# Fitting a minibinder to a DUF3263 protein

How does a small protein grip a helical surface where leucines and a proline lie among charged and polar side chains, many of them arginines? Nonpolar groups gain from being covered, while charges are costly to take out of water without a partner. That was the problem posed by our target, a DUF3263 domain-containing protein from Acidipropionibacterium.

The target sequence: MMTDASQQHPDDDLASSDAALLEMEEDWQLGRITGDKEALIRDRLGISSPRYHQRLNELLDDPAAAAHSPALIGRLRRVRDQRRAARSADRLE

The starting binder, 77 residues long: SVKEWIEQLKEIVEELEEAGVTYEEFAESGNKDYFYDYAAEKFKSLSPEDKKEVIEFFQKLPGVGQVLLEVFLKEMQ

Modelled complex:
């Protein structure tokens, strides 16, 4: 039974792979890393870009993710809400 | 390549189907906005031949794969 990867913080129930994903996205958003994001995702996280984006989307509504990376999650939720508002405004042209 | 991208998406769809995630749950979970935008932008960048290949593949998928098909068809129109 494997237990080590899922216990970075005793009162945070966030898996270590999810924490690494959030940290990479924050580094990307802040400009600390640039270039080929898909290659960086593979190199740092060992997953495909579709999996990265699917998982990030799920984490936006996960309280453990918000506790781990509150500034990042807050920013990404605001971007999501802006995109939803733009789509609603766009339905009339 | 587009074949690699299709395979990567297929793995996600299969996992969601095995977990019992329905079309409605995937489409409405609040998770779709970021993933839709990612998938739409990637699809939009593809050649016409690659777009056709993606559409043909996803037309055959059940359930949550149809969410992605709807995204791709919207980008073609």
């Amino acid at each position: 039974m494997m237990t080590d990867a899922s216990q970075q913080h005793p009162d945070d129930d966030l898996a270590s792979s999810d924490a690494a994903l959030l940290e990479m996205e924050e580094d990307w958003q802040l400009g600390r890393i640039t270039g080929d994001k898909e290659a960086l995702i593979r190199d740092r996280l060992g997953i495909s870009s579709p999996r990265y984006h699917q998982r990030l989307n799920e984490l936006l509504d996960d309280p453990a993710a918000a506790a781990h990376s509150p500034a990042l999650i807050g920013r990404l939720r605001r971007v999501r809400d802006q995109r939803r508002a733009a789509r609603s405004a766009d339905r009339l042209e | 390549s587009v074949k690699e991208w299709i395979e990567q998406l297929k793995e996600i769809v299969e996992e969601l189907e095995e977990a019992g995630v329905t079309y409605e749950e995937f489409a409405e979970s609040g998770n779709k906005d970021y993933f839709y935008d990612y998938a739409a932008e990637k699809f939009k960048s593809l050649s016409p031949e690659d777009k056709k290949e993606v559409i043909e593949f996803f037309q055959k998928l059940p359930g949550v794969g149809q969410v992605l098909l709807e995204v791709f068809l919207k980008e073609m129109q």

All the structures and binding effects that follow were predicted by computation, and none was measured in a laboratory. Each round mutated the best design so far, the incumbent, and was judged against it.

## Round 1: Q8→E

Q8→E, in the binder's first helix, left the ranking about the same. The starting design had no reliable placement on the target, whereas in the mutant E8 hydrogen-bonded to target S48 and lay against S48 and P50. These contacts brought no clear advantage, and the mutation was set aside.

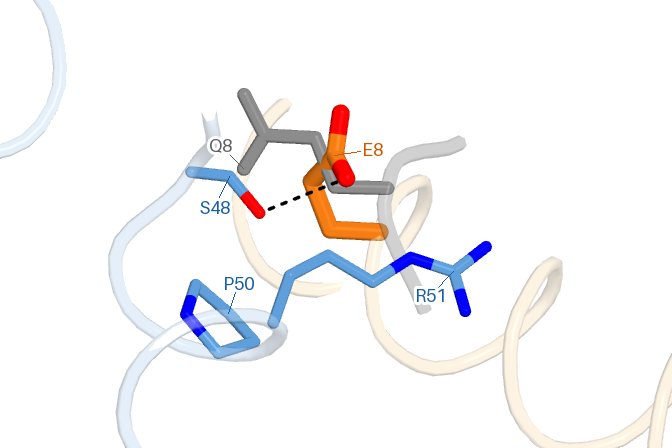
Q8→E beside target S48, P50 and R51, with the old side chain gray, the new one orange and target residues blue. Each close-up shows one of several predicted models, with close polar atoms joined by dashes; the text goes by what most predictions agree on, which may be fewer bonds.

## Round 2: E11→V

E11→V, on the same helix, was computed to be roughly neutral and was not kept. Neither version could be placed with confidence, leaving no contacts to interpret.

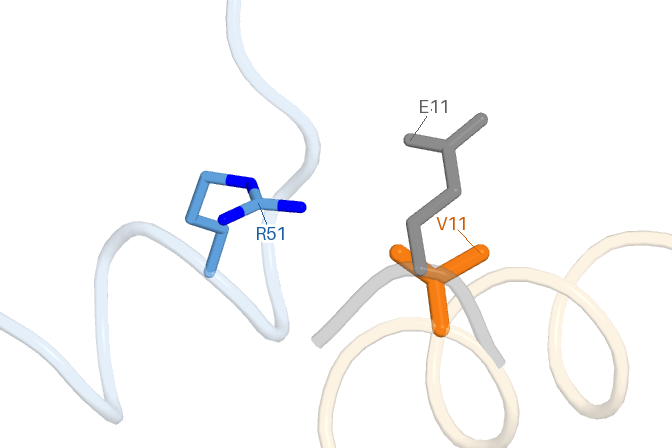
E11→V with target R51.

## Round 3: I12→Y

With I12→Y, the design ranked lower. A larger, aromatic side chain had entered the first helix, but the binding mode stayed uncertain, and so did the cause.

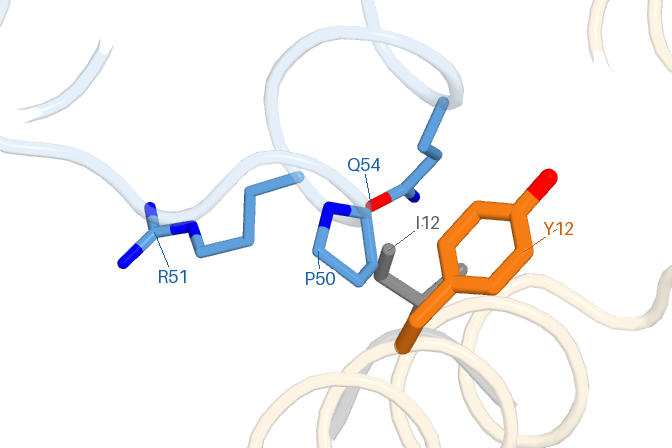
I12→Y near target P50, R51 and Q54, with the old binder laid onto the new pose.

## Round 4: I12→Y/N31→L

The predicted effect of I12→Y/N31→L was negative. Adding a loop leucine to the tyrosine gave no dependable pose, and the starting design remained the incumbent.

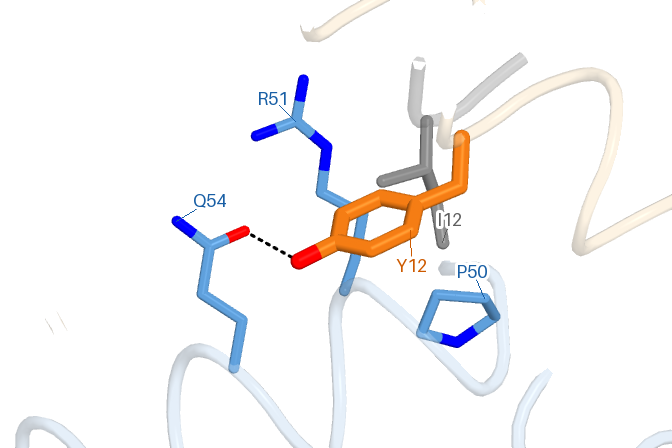
I12→Y with target P50, R51 and Q54, the old binder superimposed on the new pose.

## Round 5: G30→I/Y34→I

G30→I/Y34→I ranked higher and became the incumbent. The binder now had a defined position: I34, in its third helix, nestled against target L56, N57, L60 and L76, and its backbone hydrogen-bonded to N57. I30, in the second helix, made no lasting contact. A branched hydrocarbon plausibly suited this leucine patch better than a bulky, polar-tipped ring, although the two mutations were not separated.

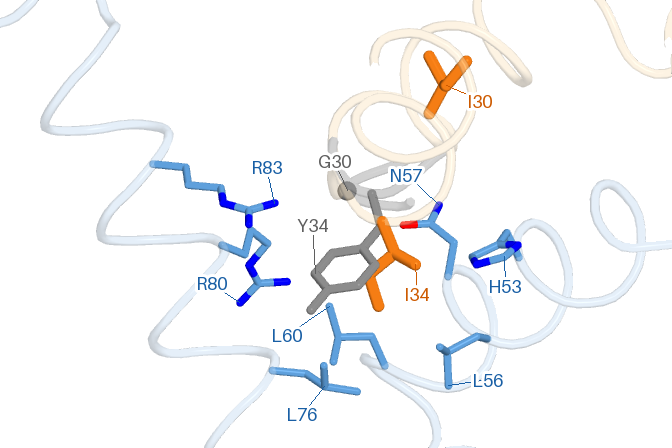
Y34→I and G30→I with target residues including L56, N57, L60 and L76.

## Round 6: S29→T/E41→L

S29→T/E41→L made little difference to the ranking and was dropped. Binder position 29 stayed off the interface, and position 41 gave up only a glancing contact with target R83.

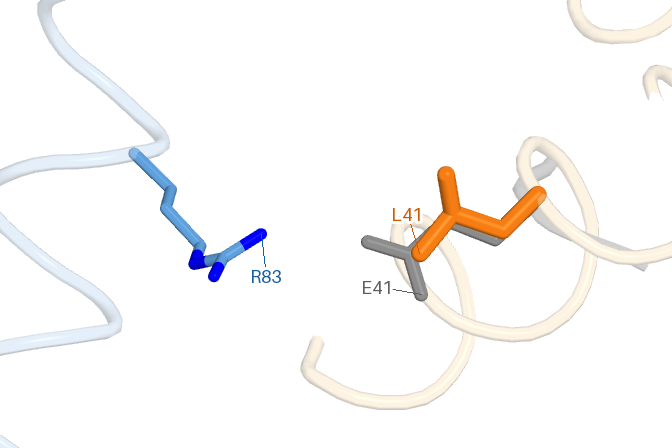
E41→L with target R83.

## Round 7: Q8→E

On this incumbent, Q8→E was computed to be favorable and was carried forward. Binder Q8 already rested on target S48 and P50. Glutamate, similar in size but negatively charged, kept that packing and added a salt bridge to target R42. Why had it been neutral in round 1? Perhaps the charge could pay off only once the rest of the binder was seated.

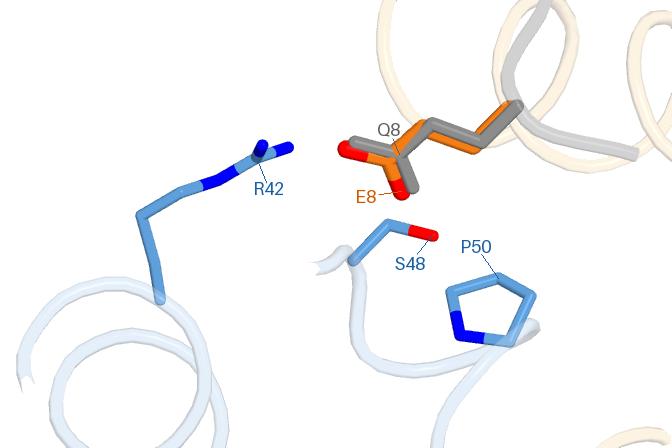
Q8→E with target R42, S48 and P50.

## Round 8: G65→A

The G65→A variant was expected to be a weaker binder. Neither residue, in the binder's fifth helix, held any contact with the target. Elsewhere, binder K32 and Y36 picked up target R84 and R87 respectively, while I34 lost target H53. These shifts offered no clear explanation.

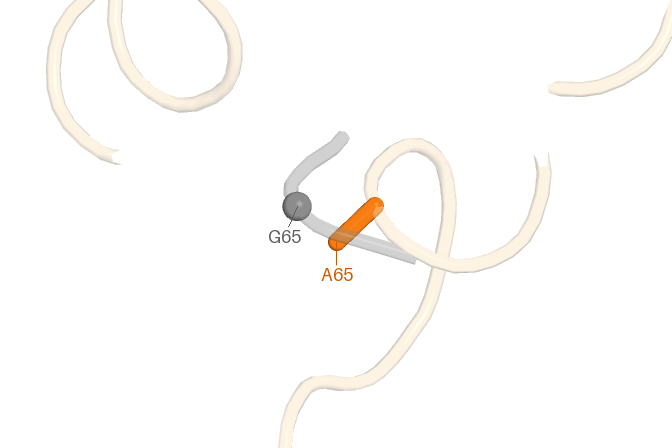
G65→A, with no target residue near enough to draw.

## Round 9: N31→D/I34→Y

N31→D/I34→Y ranked far lower. Binder N31 had made a backbone hydrogen bond to target R87, and I34 had covered target H53, L56, N57 and L60. Now the binder could no longer be reliably placed. Alongside round 5, this suggested that tyrosine fitted poorly at 34, though D31 may have contributed.

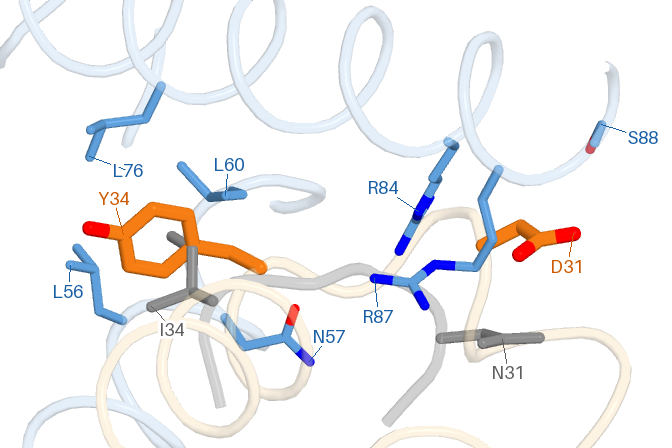
I34→Y and N31→D with target residues including L56, N57, L60 and R87.

## Round 10: I12→V/A19→Q/E25→S/F26→Y

For I12→V/A19→Q/E25→S/F26→Y the predicted effect was positive, and all four joined the incumbent. The smaller V12 still met target P50, R51 and Q54. Y26, with its added hydroxyl, hydrogen-bonded to target Q54, where phenylalanine had made no steady contact. Q19 grazed target E58, and S25 stayed clear.

Elsewhere, binder L16 reached target Q54, and target R87 gained packing from Y36 and a salt bridge from D37, while binder E11 lost its bridge to target R51. No single mutation could claim the gain.

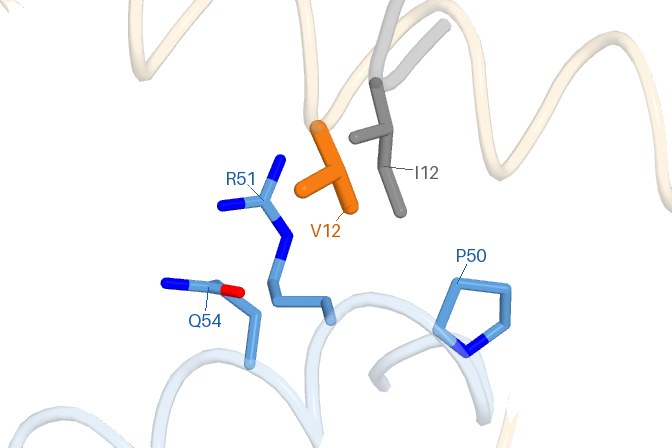
I12→V with target P50, R51 and Q54.

## Round 11: E8→D/E15→K/F35→W/D37→A

E8→D/E15→K/F35→W/D37→A was computed to be unfavorable. D8 preserved the bridge to target R42. W35 stayed on target H53 and Q54, reached N57, and exchanged packing on P50 for a hydrogen bond to its backbone. However, K15 forfeited the salt bridge to target R51, and A37 those to target R83 and R87. Removing acids that faced arginines was a likely cost.

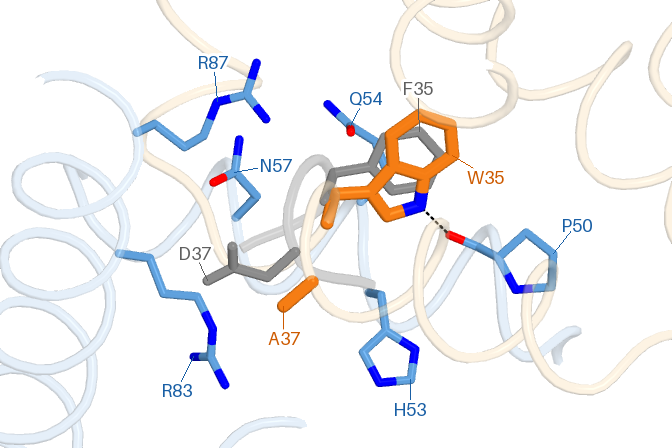
F35→W and D37→A with target P50, H53, Q54, N57, R83 and R87.

## Round 12: E15→K/I30→V/K32→Y/F35→Y

E15→K/I30→V/K32→Y/F35→Y was expected to give a far weaker binder. Y35 kept the packing on target P50, H53 and Q54, V30 remained out of contact, and Y32 lost only faint contacts with target arginines. K15, though, replaced a salt bridge with a positive charge close to target R51. That repulsion was the leading suspect, but it was never tested alone.

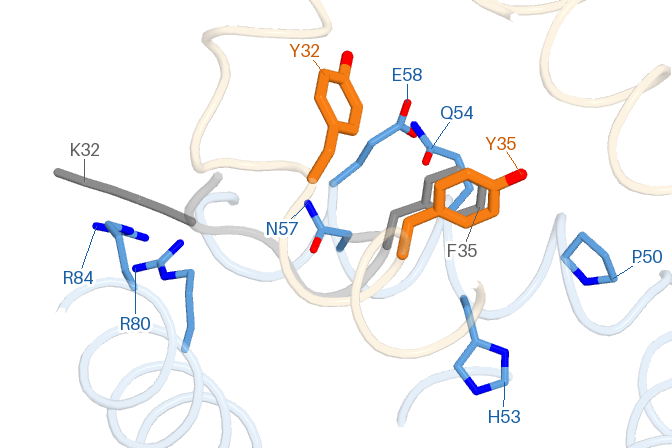
F35→Y and K32→Y with target residues including P50, H53, Q54 and R80.

## Round 13: I34→E/Y36→M

I34→E/Y36→M ranked lower. E34 held on to target L56 and N57 and gained a salt bridge to R83, but let go of L60 and L76. M36 lost the tyrosine's contact with target R87. Apparently a new ion pair could not repay the lost packing.

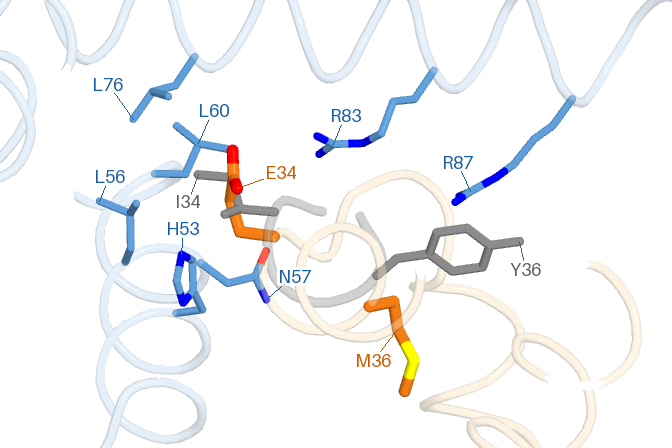
I34→E and Y36→M with target residues including L60, L76, R83 and R87.

## Round 14: V12→L/I34→E/Y36→V/D37→V

V12→L/I34→E/Y36→V/D37→V had a negative predicted effect. E34 made the same trade as before, L12 lost target R51, and V36 lost target R87. V37 could not maintain the bridges to target R83 and R87. Charge again seemed ill suited to the leucine patch, although any of these losses could have mattered.

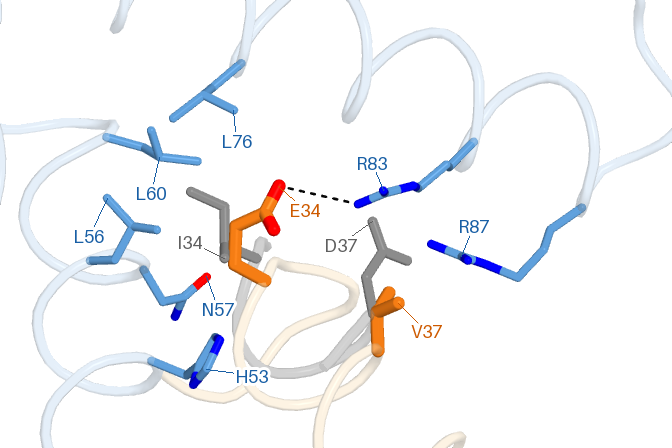
I34→E and D37→V with target residues including L56, L60, R83 and R87.

## Round 15: L16→Y/K32→A/Y36→I/V64→A

L16→Y/K32→A/Y36→I/V64→A ranked about level, so the incumbent stayed. Y16 merely brushed target Q54, A32 skimmed target N57 instead of the arginines, I36 lost target R87, and position 64 remained off the interface. Binder E11 regained its bridge to target R51 and E15 hydrogen-bonded to target Q54, while F35 lost target H53 and D37 its bridge to target R87. The gains and losses may have cancelled.

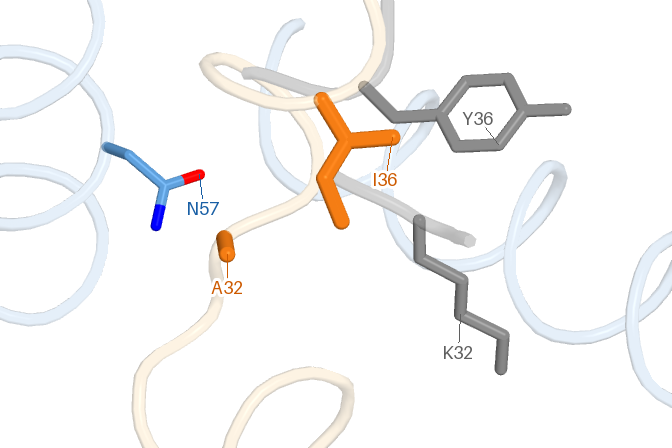
K32→A and Y36→I with target N57, the old binder overlaid on the new pose.

## Round 16: K32→T/Y36→L

K32→T/Y36→L ranked far higher and took over as incumbent. In the binder's loop, K32 had only skirted target R80, R84 and R87, whereas T32 settled against R80. L36 gave up the contact with target R87. Elsewhere, binder K42 reached target E38, while V12 lost target R51, F35 lost target H53, and D37 lost its bridge to target R87.

A short, neutral residue probably suited the arginine cluster better than lysine. Yet alanine had also removed that charge in round 15 without a net gain, so threonine's packing or L36 may have mattered. The contacts did not fully explain so large a change.

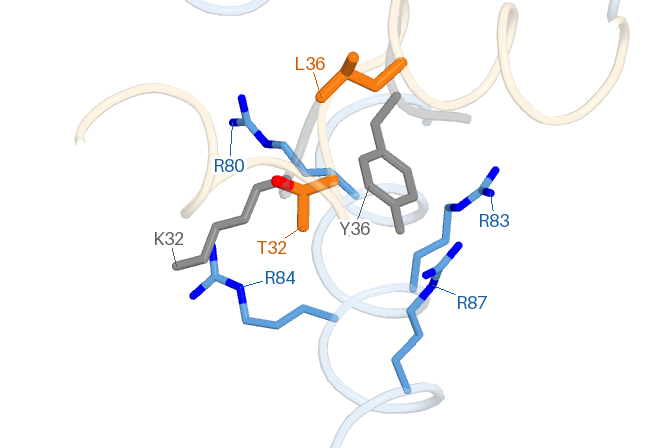
K32→T and Y36→L with target R80, R83, R84 and R87.

## The final design and what the predictions favored

The round 16 design was the best overall, with a confidently predicted interface, and it ranked far higher than the start. It carried Q8→E/I12→V/A19→Q/E25→S/F26→Y/G30→I/K32→T/Y34→I/Y36→L.

Its sequence: SVKEWIEELKEVVEELEEQGVTYESYAESINTDIFLDYAAEKFKSLSPEDKKEVIEFFQKLPGVGQVLLEVFLKEMQ

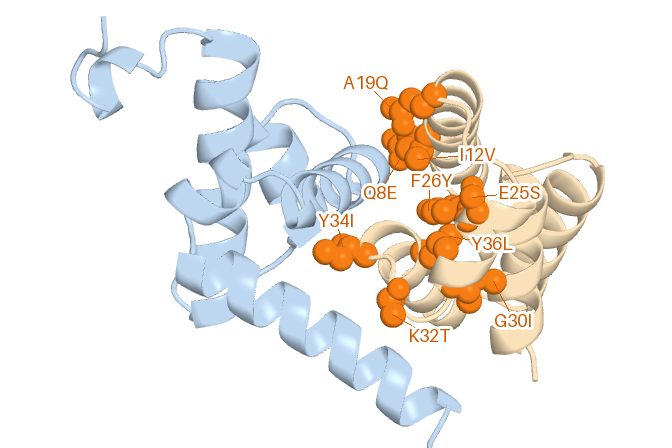
The whole final complex, with the target pale blue, the binder pale orange and side chains that differ from the start as orange spheres.

So what did this target want? At the center, the predictions favored a branched nonpolar residue at binder position 34, where isoleucine finally lay against target H53, L56 and N57. Its backbone and binder D33 both hydrogen-bonded to N57. Target P50 was covered by the binder's aromatic W5, F35 and Y38 and aliphatic L9 and V12, although positions 5, 9 and 38 were never varied.

Around that center, they favored complementary charge: binder acids at 8, 15 and 37 facing target R42, R51 and R83 respectively, and binder K42 facing target E38. A small, neutral threonine at 32 beside target R80 was favored together with leucine at 36.

The predictions argued against tyrosine at binder position 12 and, on the evidence of combined mutations, against tyrosine or glutamate at 34, lysine at 15 and loss of the acid at 37. Even on this arginine-rich surface, they favored keeping the leucine patch under a nonpolar side chain and placing the acids around it.